Interviewer: The target is DNA repair protein RAD51 homolog 3.

Its sequence is: MQLAVDVQIPECFGGVEGEAVFIDTEGSFMVDRVVDLATACIQHLHLIAGMHMGEEHPKALEDFTLENILSHIYYFRCRDYTELLAQVYLLPDFLSEHSKVRLVIVDGIASPFRHDLDDLSLRTRLLNGLAQQMISLANNHKLAVSILS

The starting nanobody, numbered sequentially like the target, is: QVQLVESGGGSVQAGGSLRLSCAASGSISDIVQMAWFRQAPGKGREGVAVILGISKYADAVKGRFTISQDNAKNTLYLQMNSLKPEDTAMYYCAAKDYDSYIRFSIDDPDGYYWGQGTQVTVSS

Predicted structure:
Amino acid sequence: MQLAVDVQIPECFGGVEGEAVFIDTEGSFMVDRVVDLATACIQHLHLIAGMHMGEEHPKALEDFTLENILSHIYYFRCRDYTELLAQVYLLPDFLSEHSKVRLVIVDGIASPFRHDLDDLSLRTRLLNGLAQQMISLANNHKLAVSILS
Amino acid sequence: QVQLVESGGGSVQAGGSLRLSCAASGSISDIVQMAWFRQAPGKGREGVAVILGISKYADAVKGRFTISQDNAKNTLYLQMNSLKPEDTAMYYCAAKDYDSYIRFSIDDPDGYYWGQGTQVTVSS
Repeated sequence: MQLAVDVQIPECFGGVEGEAVFIDTEGSFMVDRVVDLATACIQHLHLIAGMHMGEEHPKALEDFTLENILSHIYYFRCRDYTELLAQVYLLPDFLSEHSKVRLVIVDGIASPFRHDLDDLSLRTRLLNGLAQQMISLANNHKLAVSILS
Repeated sequence: QVQLVESGGGSVQAGGSLRLSCAASGSISDIVQMAWFRQAPGKGREGVAVILGISKYADAVKGRFTISQDNAKNTLYLQMNSLKPEDTAMYYCAAKDYDSYIRFSIDDPDGYYWGQGTQVTVSS
């Protein structure tokens, strides 16, 4: 969740001013947690802005609000490995339509395969294939991928 | 399947108040985000307010309208104060579950289940 806020940091603070995709396989995404992290980030950037002379830093923060931070996170819930594979298949088209996305997070990439597939060798091959697809996606769309297991 | 039924619409003089309610039934445990939309005659459906832990409002209604829901998420409310003739529209309750992506945005009508609407008429 921290990365989904951090990707939105304005360029004058060293950020990329991007959007995030959050693919959740474990139901771990919590709006209250994002609110806490965003609030802390907003407060921190205002302190930094106070240390700079000029208008660039305070102006960049006019739109760095809780509501806008939440509106720049695209949340997808995947409940099994079939939904996860389908979502990853559709991501290139989604990213082409949402060019500000600079981060894709997959939270719990292994979990659907442990619950839905009994063959260990097949699970390993599918997970490796999925990880390679995500790396290729990152290279082709010039974005970061964060994969959490 | 989510079913949504609006109530509380009616006619009111400008400056008056109305409170809309929306009863949700069916697979309500899957509901993540709820919203109110409205459609004036001859216009497209536009977002009014959205709630997902926190609330967001269209500029035209900020400070006048309040979206809320009960603890069990069975009922969505829209308190409308200081009503204006331009608020006249069919008001729709909307709910979104996990089967589509979630984005906390006032302007994104995609992926919602819709109620049948309740008419709000504000006379000058």

Designer: Every structure here, and every gain, loss or lack of change, is computed rather than measured.

Interviewer: What does Ile102→Tyr do in the binder's CDR3?

Designer: The mutant is predicted to bind more weakly. Ile102 packs against Tyr75 on a target strand, and their backbones share a hydrogen bond. With tyrosine there is no reliable pose, so the ring may be harder to accommodate in this setting.

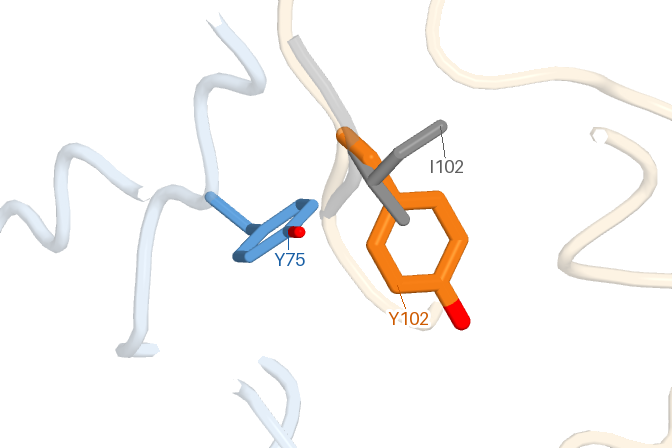
Ile102→Tyr beside target Tyr75, with the old side chain gray, the new one orange and target residues blue. Throughout, dashed lines are the polar contacts of just the one model drawn; the discussion ignores those that don't recur across predictions.

Interviewer: And Leu52→Val, in CDR2?

Designer: The modelled interaction gets weaker. Leu52 rests against Val31 on a target helix, whereas the mutant has no clear placement. Valine is also hydrophobic, but may be too short to make that contact.

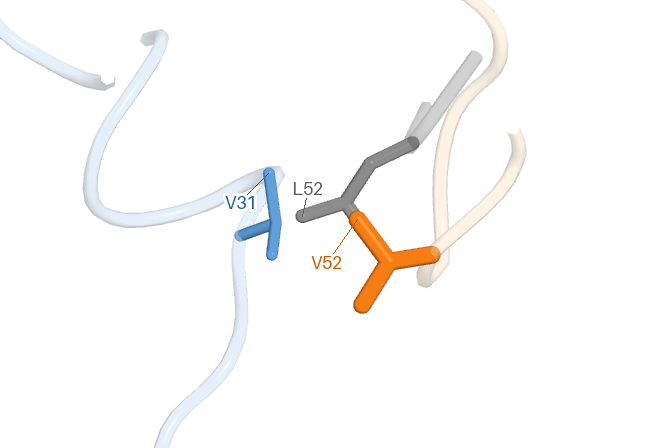
Leu52→Val with target Val31.

Interviewer: What about Tyr101→Pro, in CDR3?

Designer: It is predicted to bind worse, and its position is uncertain. Tyr101 nestles against the target's aromatic Tyr74, Phe76 and Phe94. Proline removes the aromatic ring and restricts the backbone, either of which could matter.

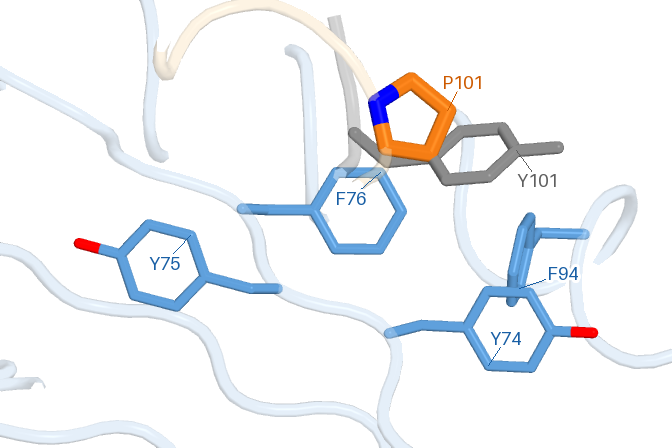
Tyr101→Pro with target Tyr74, Tyr75, Phe76 and Phe94.

Interviewer: Suppose Lys56→Arg in CDR2 comes together with Ile102→Tyr and Ser105→Gly in CDR3?

Designer: The modelled interface improves greatly, and this becomes the running best. Lys56 only packs against the target's helical Glu67, while Arg56 forms a salt bridge with it. Tyr102 keeps the backbone hydrogen bond and packing with target Tyr75. Ser105 has no consistent contact, and Gly105 just grazes target Glu67, Leu70 and Ser71.

Elsewhere, binder Ile54 trades target Leu66 and Leu70 for Val35, binder Phe104 gains target Phe29 and Val31, and binder Arg103 loses its salt bridge to target Glu19. The new bridge and glycine's flexibility may both help, but neither is isolated. Tyr102, unfavorable alone, may simply be tolerated here.

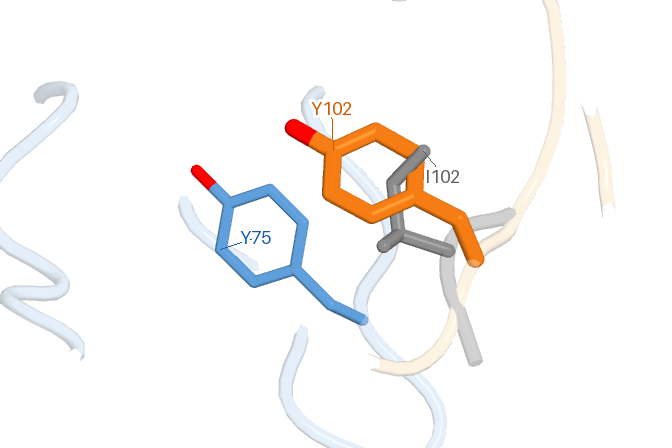
Ile102→Tyr, one of this mutant's three mutations, with target Tyr75.

Interviewer: With those three carried forward, how does Tyr101→Phe fare?

Designer: It is predicted to bind much more weakly, without a dependable pose. Phenylalanine keeps the ring that meets target Tyr74, Phe76 and Phe94 and lacks only the hydroxyl. That suggests the hydroxyl matters, though the contacts don't show why.

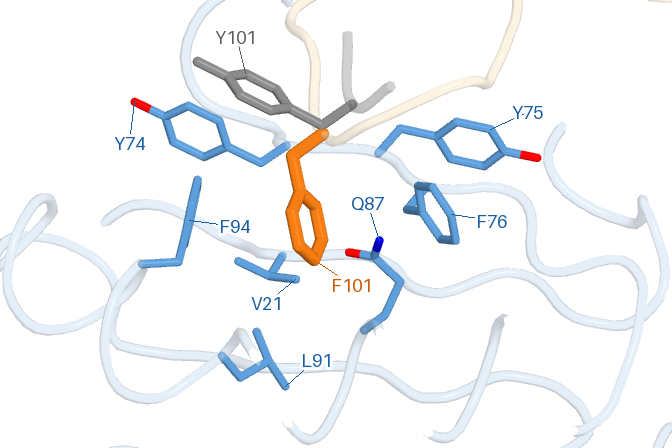
Tyr101→Phe amid target residues including Tyr74, Phe76, Gln87, Leu91 and Phe94.

Interviewer: And Tyr101→Leu?

Designer: The modelled interface deteriorates sharply, and the binder finds no settled position. Leucine offers the target's aromatic cluster neither a flat ring nor a hydroxyl, so hydrophobicity alone seems insufficient.

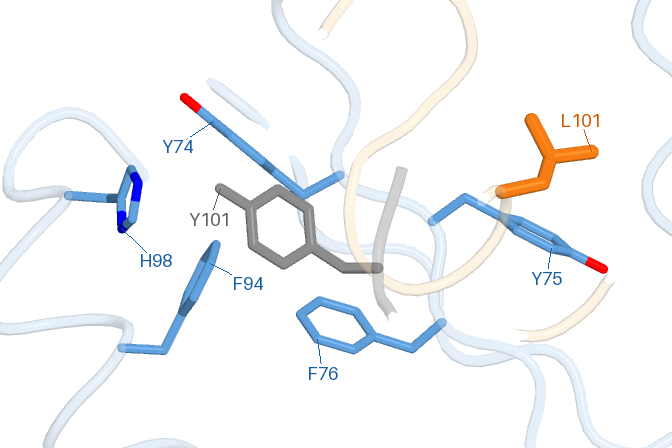
Tyr101→Leu overlaid on the earlier pose, with target Tyr74, Tyr75, Phe76, Phe94 and His98.

Interviewer: What happens with Gly105→Pro?

Designer: The modelled interaction gets much weaker. Gly105 lightly brushes the target helix at Glu67, Leu70 and Ser71, and with proline no convincing complex emerges. Its rigid ring might crowd the helix or forbid a loop shape that glycine allows.

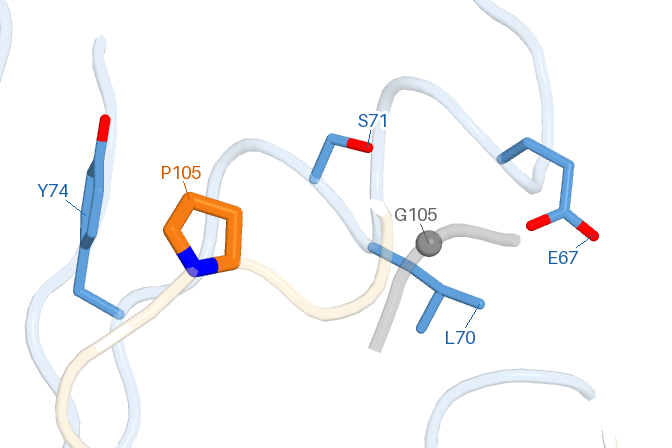
Gly105→Pro overlaid on the earlier pose, with target Glu67, Leu70, Ser71 and Tyr74.

Interviewer: What about its CDR3 neighbor, Phe104→Tyr?

Designer: That is predicted to bind far worse. Phe104 sits against target Phe29, Val31, Leu70 and Tyr75, a largely nonpolar patch where loop, helices and strand meet. The mutant's pose is unresolved, but a hydroxyl could be costly to bury there.

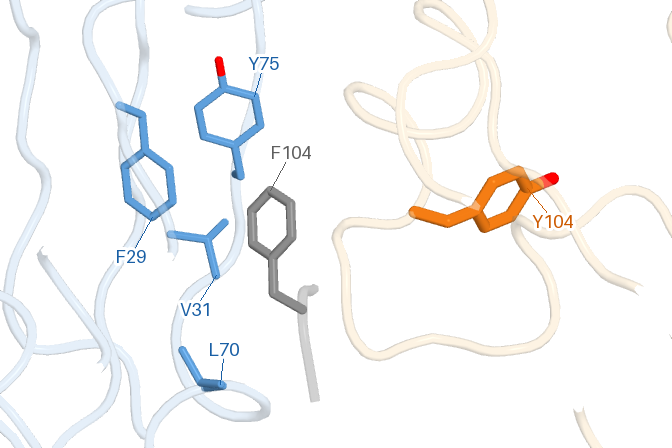
Phe104→Tyr overlaid on the earlier pose, with target Phe29, Val31, Leu70 and Tyr75.

Interviewer: And Phe104→Ile?

Designer: The modelled interface deteriorates badly, with no trustworthy placement. Isoleucine is nonpolar, but smaller and branched, and probably cannot span the patch as the flat ring does.

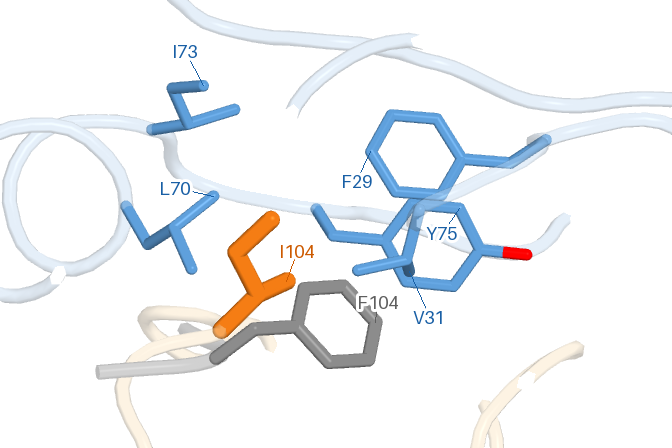
Phe104→Ile with target Phe29, Val31, Leu70, Ile73 and Tyr75.

Interviewer: How about Leu52→Phe, Tyr98→Phe and Tyr101→Thr together?

Designer: This mutant is predicted to bind much more weakly and has no clear pose. It alters the side chains meeting target Val31, Arg77 and the aromatic cluster, respectively. Losing Tyr101 is a plausible cause, given the single mutants there, but the effects can't be separated.

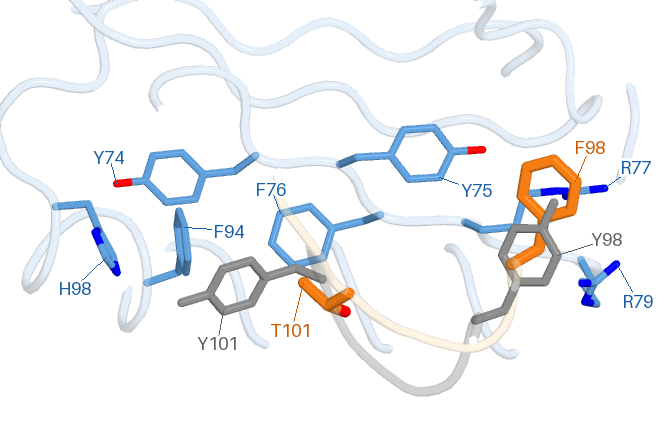
Tyr101→Thr and Tyr98→Phe with target residues including Tyr74, Phe76, Arg77 and Phe94.

Interviewer: And Tyr98→Phe with Tyr101→Trp and Ile106→Val, all in CDR3?

Designer: The modelled interaction gets far weaker, and the arrangement is uncertain. In the running best, Tyr98 packs against target Arg77, while Ile106 lies against target Glu67 and hydrogen-bonds to it through the backbone. Tryptophan may fit the aromatic cluster poorly, but any of the mutations could contribute.

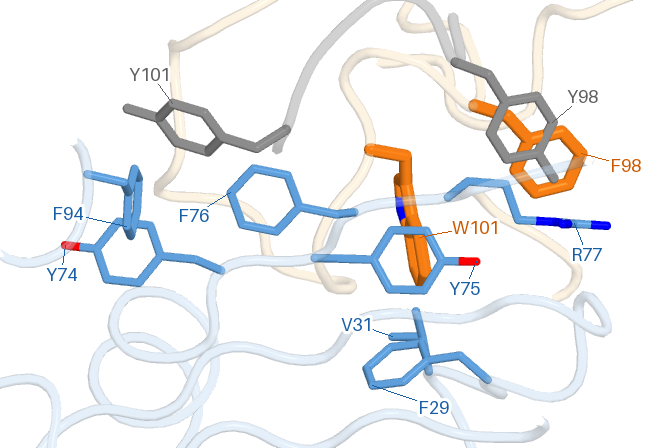
Tyr101→Trp and Tyr98→Phe overlaid on the earlier pose, with target residues including Tyr74, Phe76, Arg77 and Phe94.

Interviewer: What does Phe104→Trp do?

Designer: It is predicted to bind much worse, with no reliable pose. The double ring may be too large for the space among target Phe29, Val31, Leu70 and Tyr75. Alongside tyrosine and isoleucine, this suggests a site sensitive to both shape and polarity.

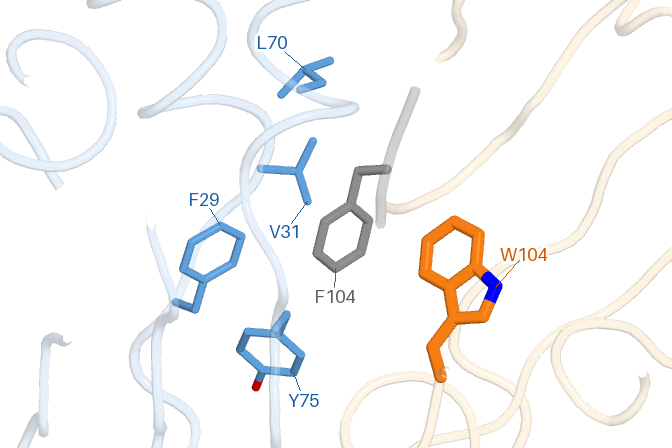
Phe104→Trp overlaid on the earlier pose, with target Phe29, Val31, Leu70 and Tyr75.

Interviewer: And Arg56→Tyr?

Designer: The modelled interface deteriorates greatly, leaving the binder's position in doubt. Uncharged tyrosine cannot reproduce Arg56's salt bridge with target Glu67, which supports the idea that this charge pair matters.

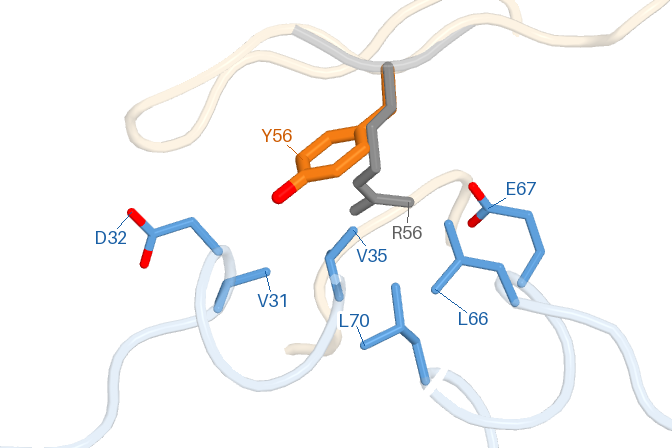
Arg56→Tyr overlaid on the earlier pose, with target Glu67 and nearby residues including Val31, Leu66 and Leu70.

Interviewer: What comes of Tyr102→Val?

Designer: It is predicted to bind more tightly and becomes the running best. Valine retains the backbone hydrogen bond and packing with target Tyr75, while binder Phe104 loses contact with target Leu70. The contacts don't explain the gain. However, beta-branched residues favor extended backbones, which could suit pairing with a strand and would also fit isoleucine's earlier advantage over tyrosine.

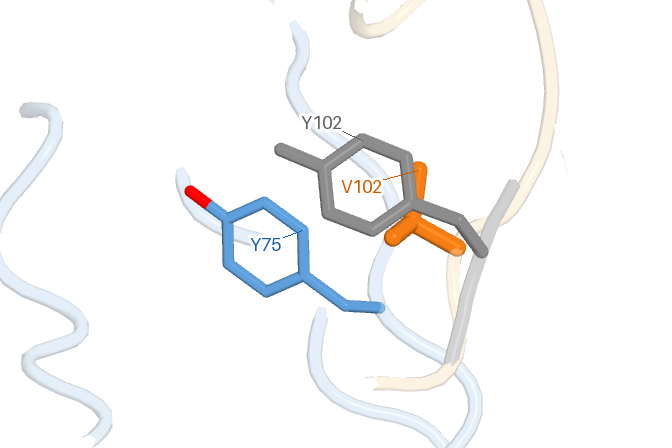
Tyr102→Val with target Tyr75.

Interviewer: Keeping Val102, what about Tyr98→Ile, Gly105→Gln and Asp108→Ser, all in CDR3?

Designer: The modelled interaction gets much weaker, and no pose stands out. In the running best, Tyr98 packs against target Tyr75 and Arg77, Gly105 skims the target helix, and Asp108 hydrogen-bonds to target Ser71. Losing the ring, adding bulk or removing the carboxylate could each be responsible.

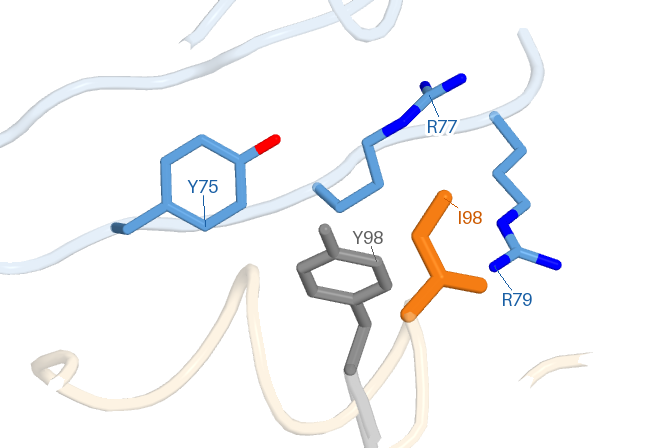
Tyr98→Ile overlaid on the earlier pose, with target Tyr75, Arg77 and Arg79.

Interviewer: And Ile54→Arg, in CDR2?

Designer: The modelled interface improves, making this the running best. Ile54 packs against Asp32 and Val35 on a target helix. Arg54 gives up Val35 but still lies against Asp32, adding a backbone hydrogen bond to it and a salt bridge with target Asp36. A long, positive side chain seems well suited to this acidic surface.

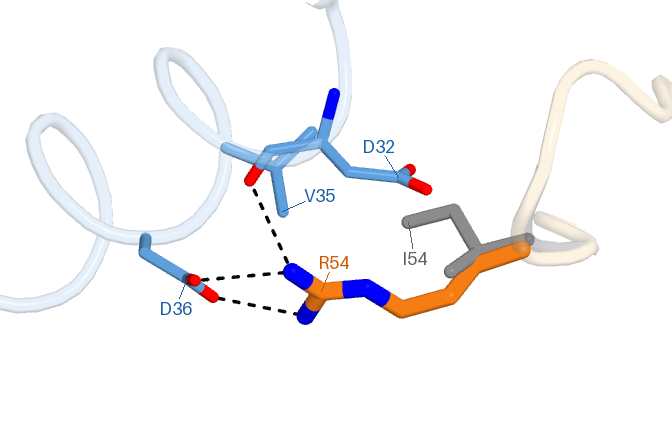
Ile54→Arg with target Asp32, Val35 and Asp36.

Interviewer: With Arg54 in place, what does Gly53→Glu do in CDR2?

Designer: The mutant is predicted to bind worse. Glutamate, like glycine, makes only glancing contact with target Asp32. Repulsion between the acids is possible, as is a need for glycine's backbone freedom.

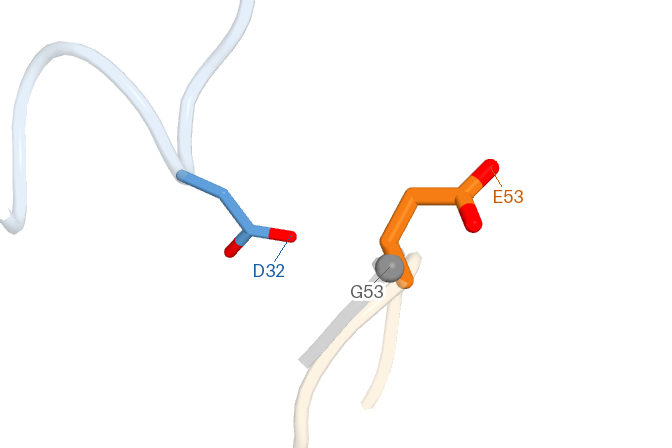
Gly53→Glu with target Asp32.

Interviewer: And Gly53→Lys?

Designer: The modelled interaction gets weaker. Lysine also just grazes target Asp32, and binder Arg54 loses its backbone hydrogen bond to that residue. Since both charges are unfavorable, glycine's small size or flexibility is the likelier explanation.

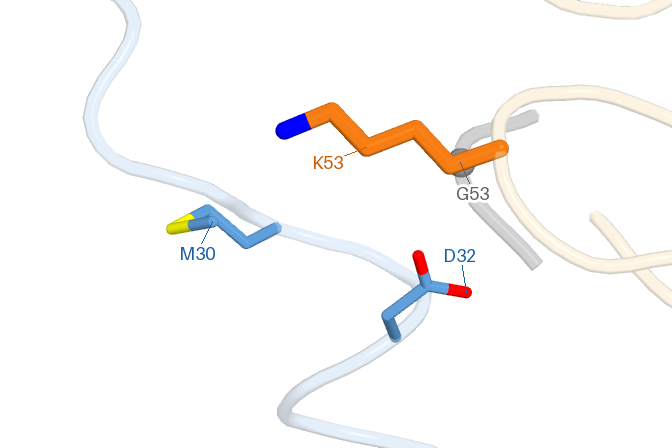
Gly53→Lys with target Met30 and Asp32.

Interviewer: Which design comes out best overall?

Designer: The one carrying Ile54→Arg, Lys56→Arg, Ile102→Val and Ser105→Gly relative to the start. It is predicted to bind far more tightly than the starting nanobody, with a confidently modelled interface.

Its sequence is: QVQLVESGGGSVQAGGSLRLSCAASGSISDIVQMAWFRQAPGKGREGVAVILGRSRYADAVKGRFTISQDNAKNTLYLQMNSLKPEDTAMYYCAAKDYDSYVRFGIDDPDGYYWGQGTQVTVSS

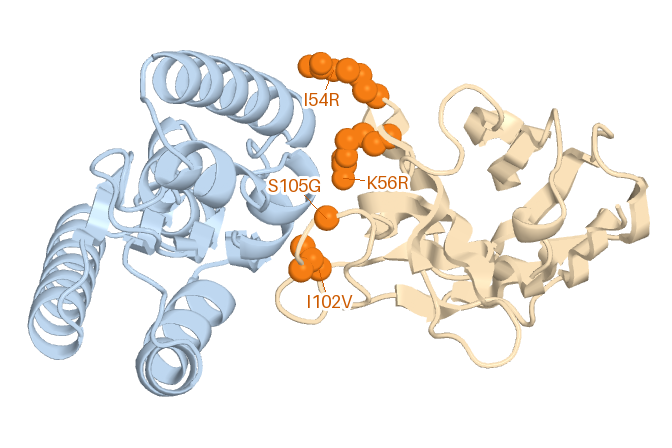
The final complex, with the target pale blue, the binder pale orange and side chains that differ from the start as orange spheres.

Interviewer: So what does this target want from a binder?

Designer: The predictions favor a CDR3 that pairs with the target's strand and covers the nonpolar surfaces beside it. That means Tyr101 against target Tyr74, Phe76 and Phe94, compact Val102 bonded through its backbone to target Tyr75, and Phe104 against target Phe29, Val31 and Tyr75. Around them, binder Tyr98 packs on target Tyr75 and Arg77, binder Arg103 and Asp108 hydrogen-bond to target Ser71, and binder Ile106 meets target Glu67, though none of these is tested alone.

In CDR2, they favor Leu52 against target Val31, and arginines at 54 and 56 to pair with target Asp36 and Glu67. They argue against even conservative replacements of binder Tyr101 or Phe104, shortening Leu52, removing the charge at 56, putting proline in place of Gly105, or replacing Gly53 with a long, charged side chain.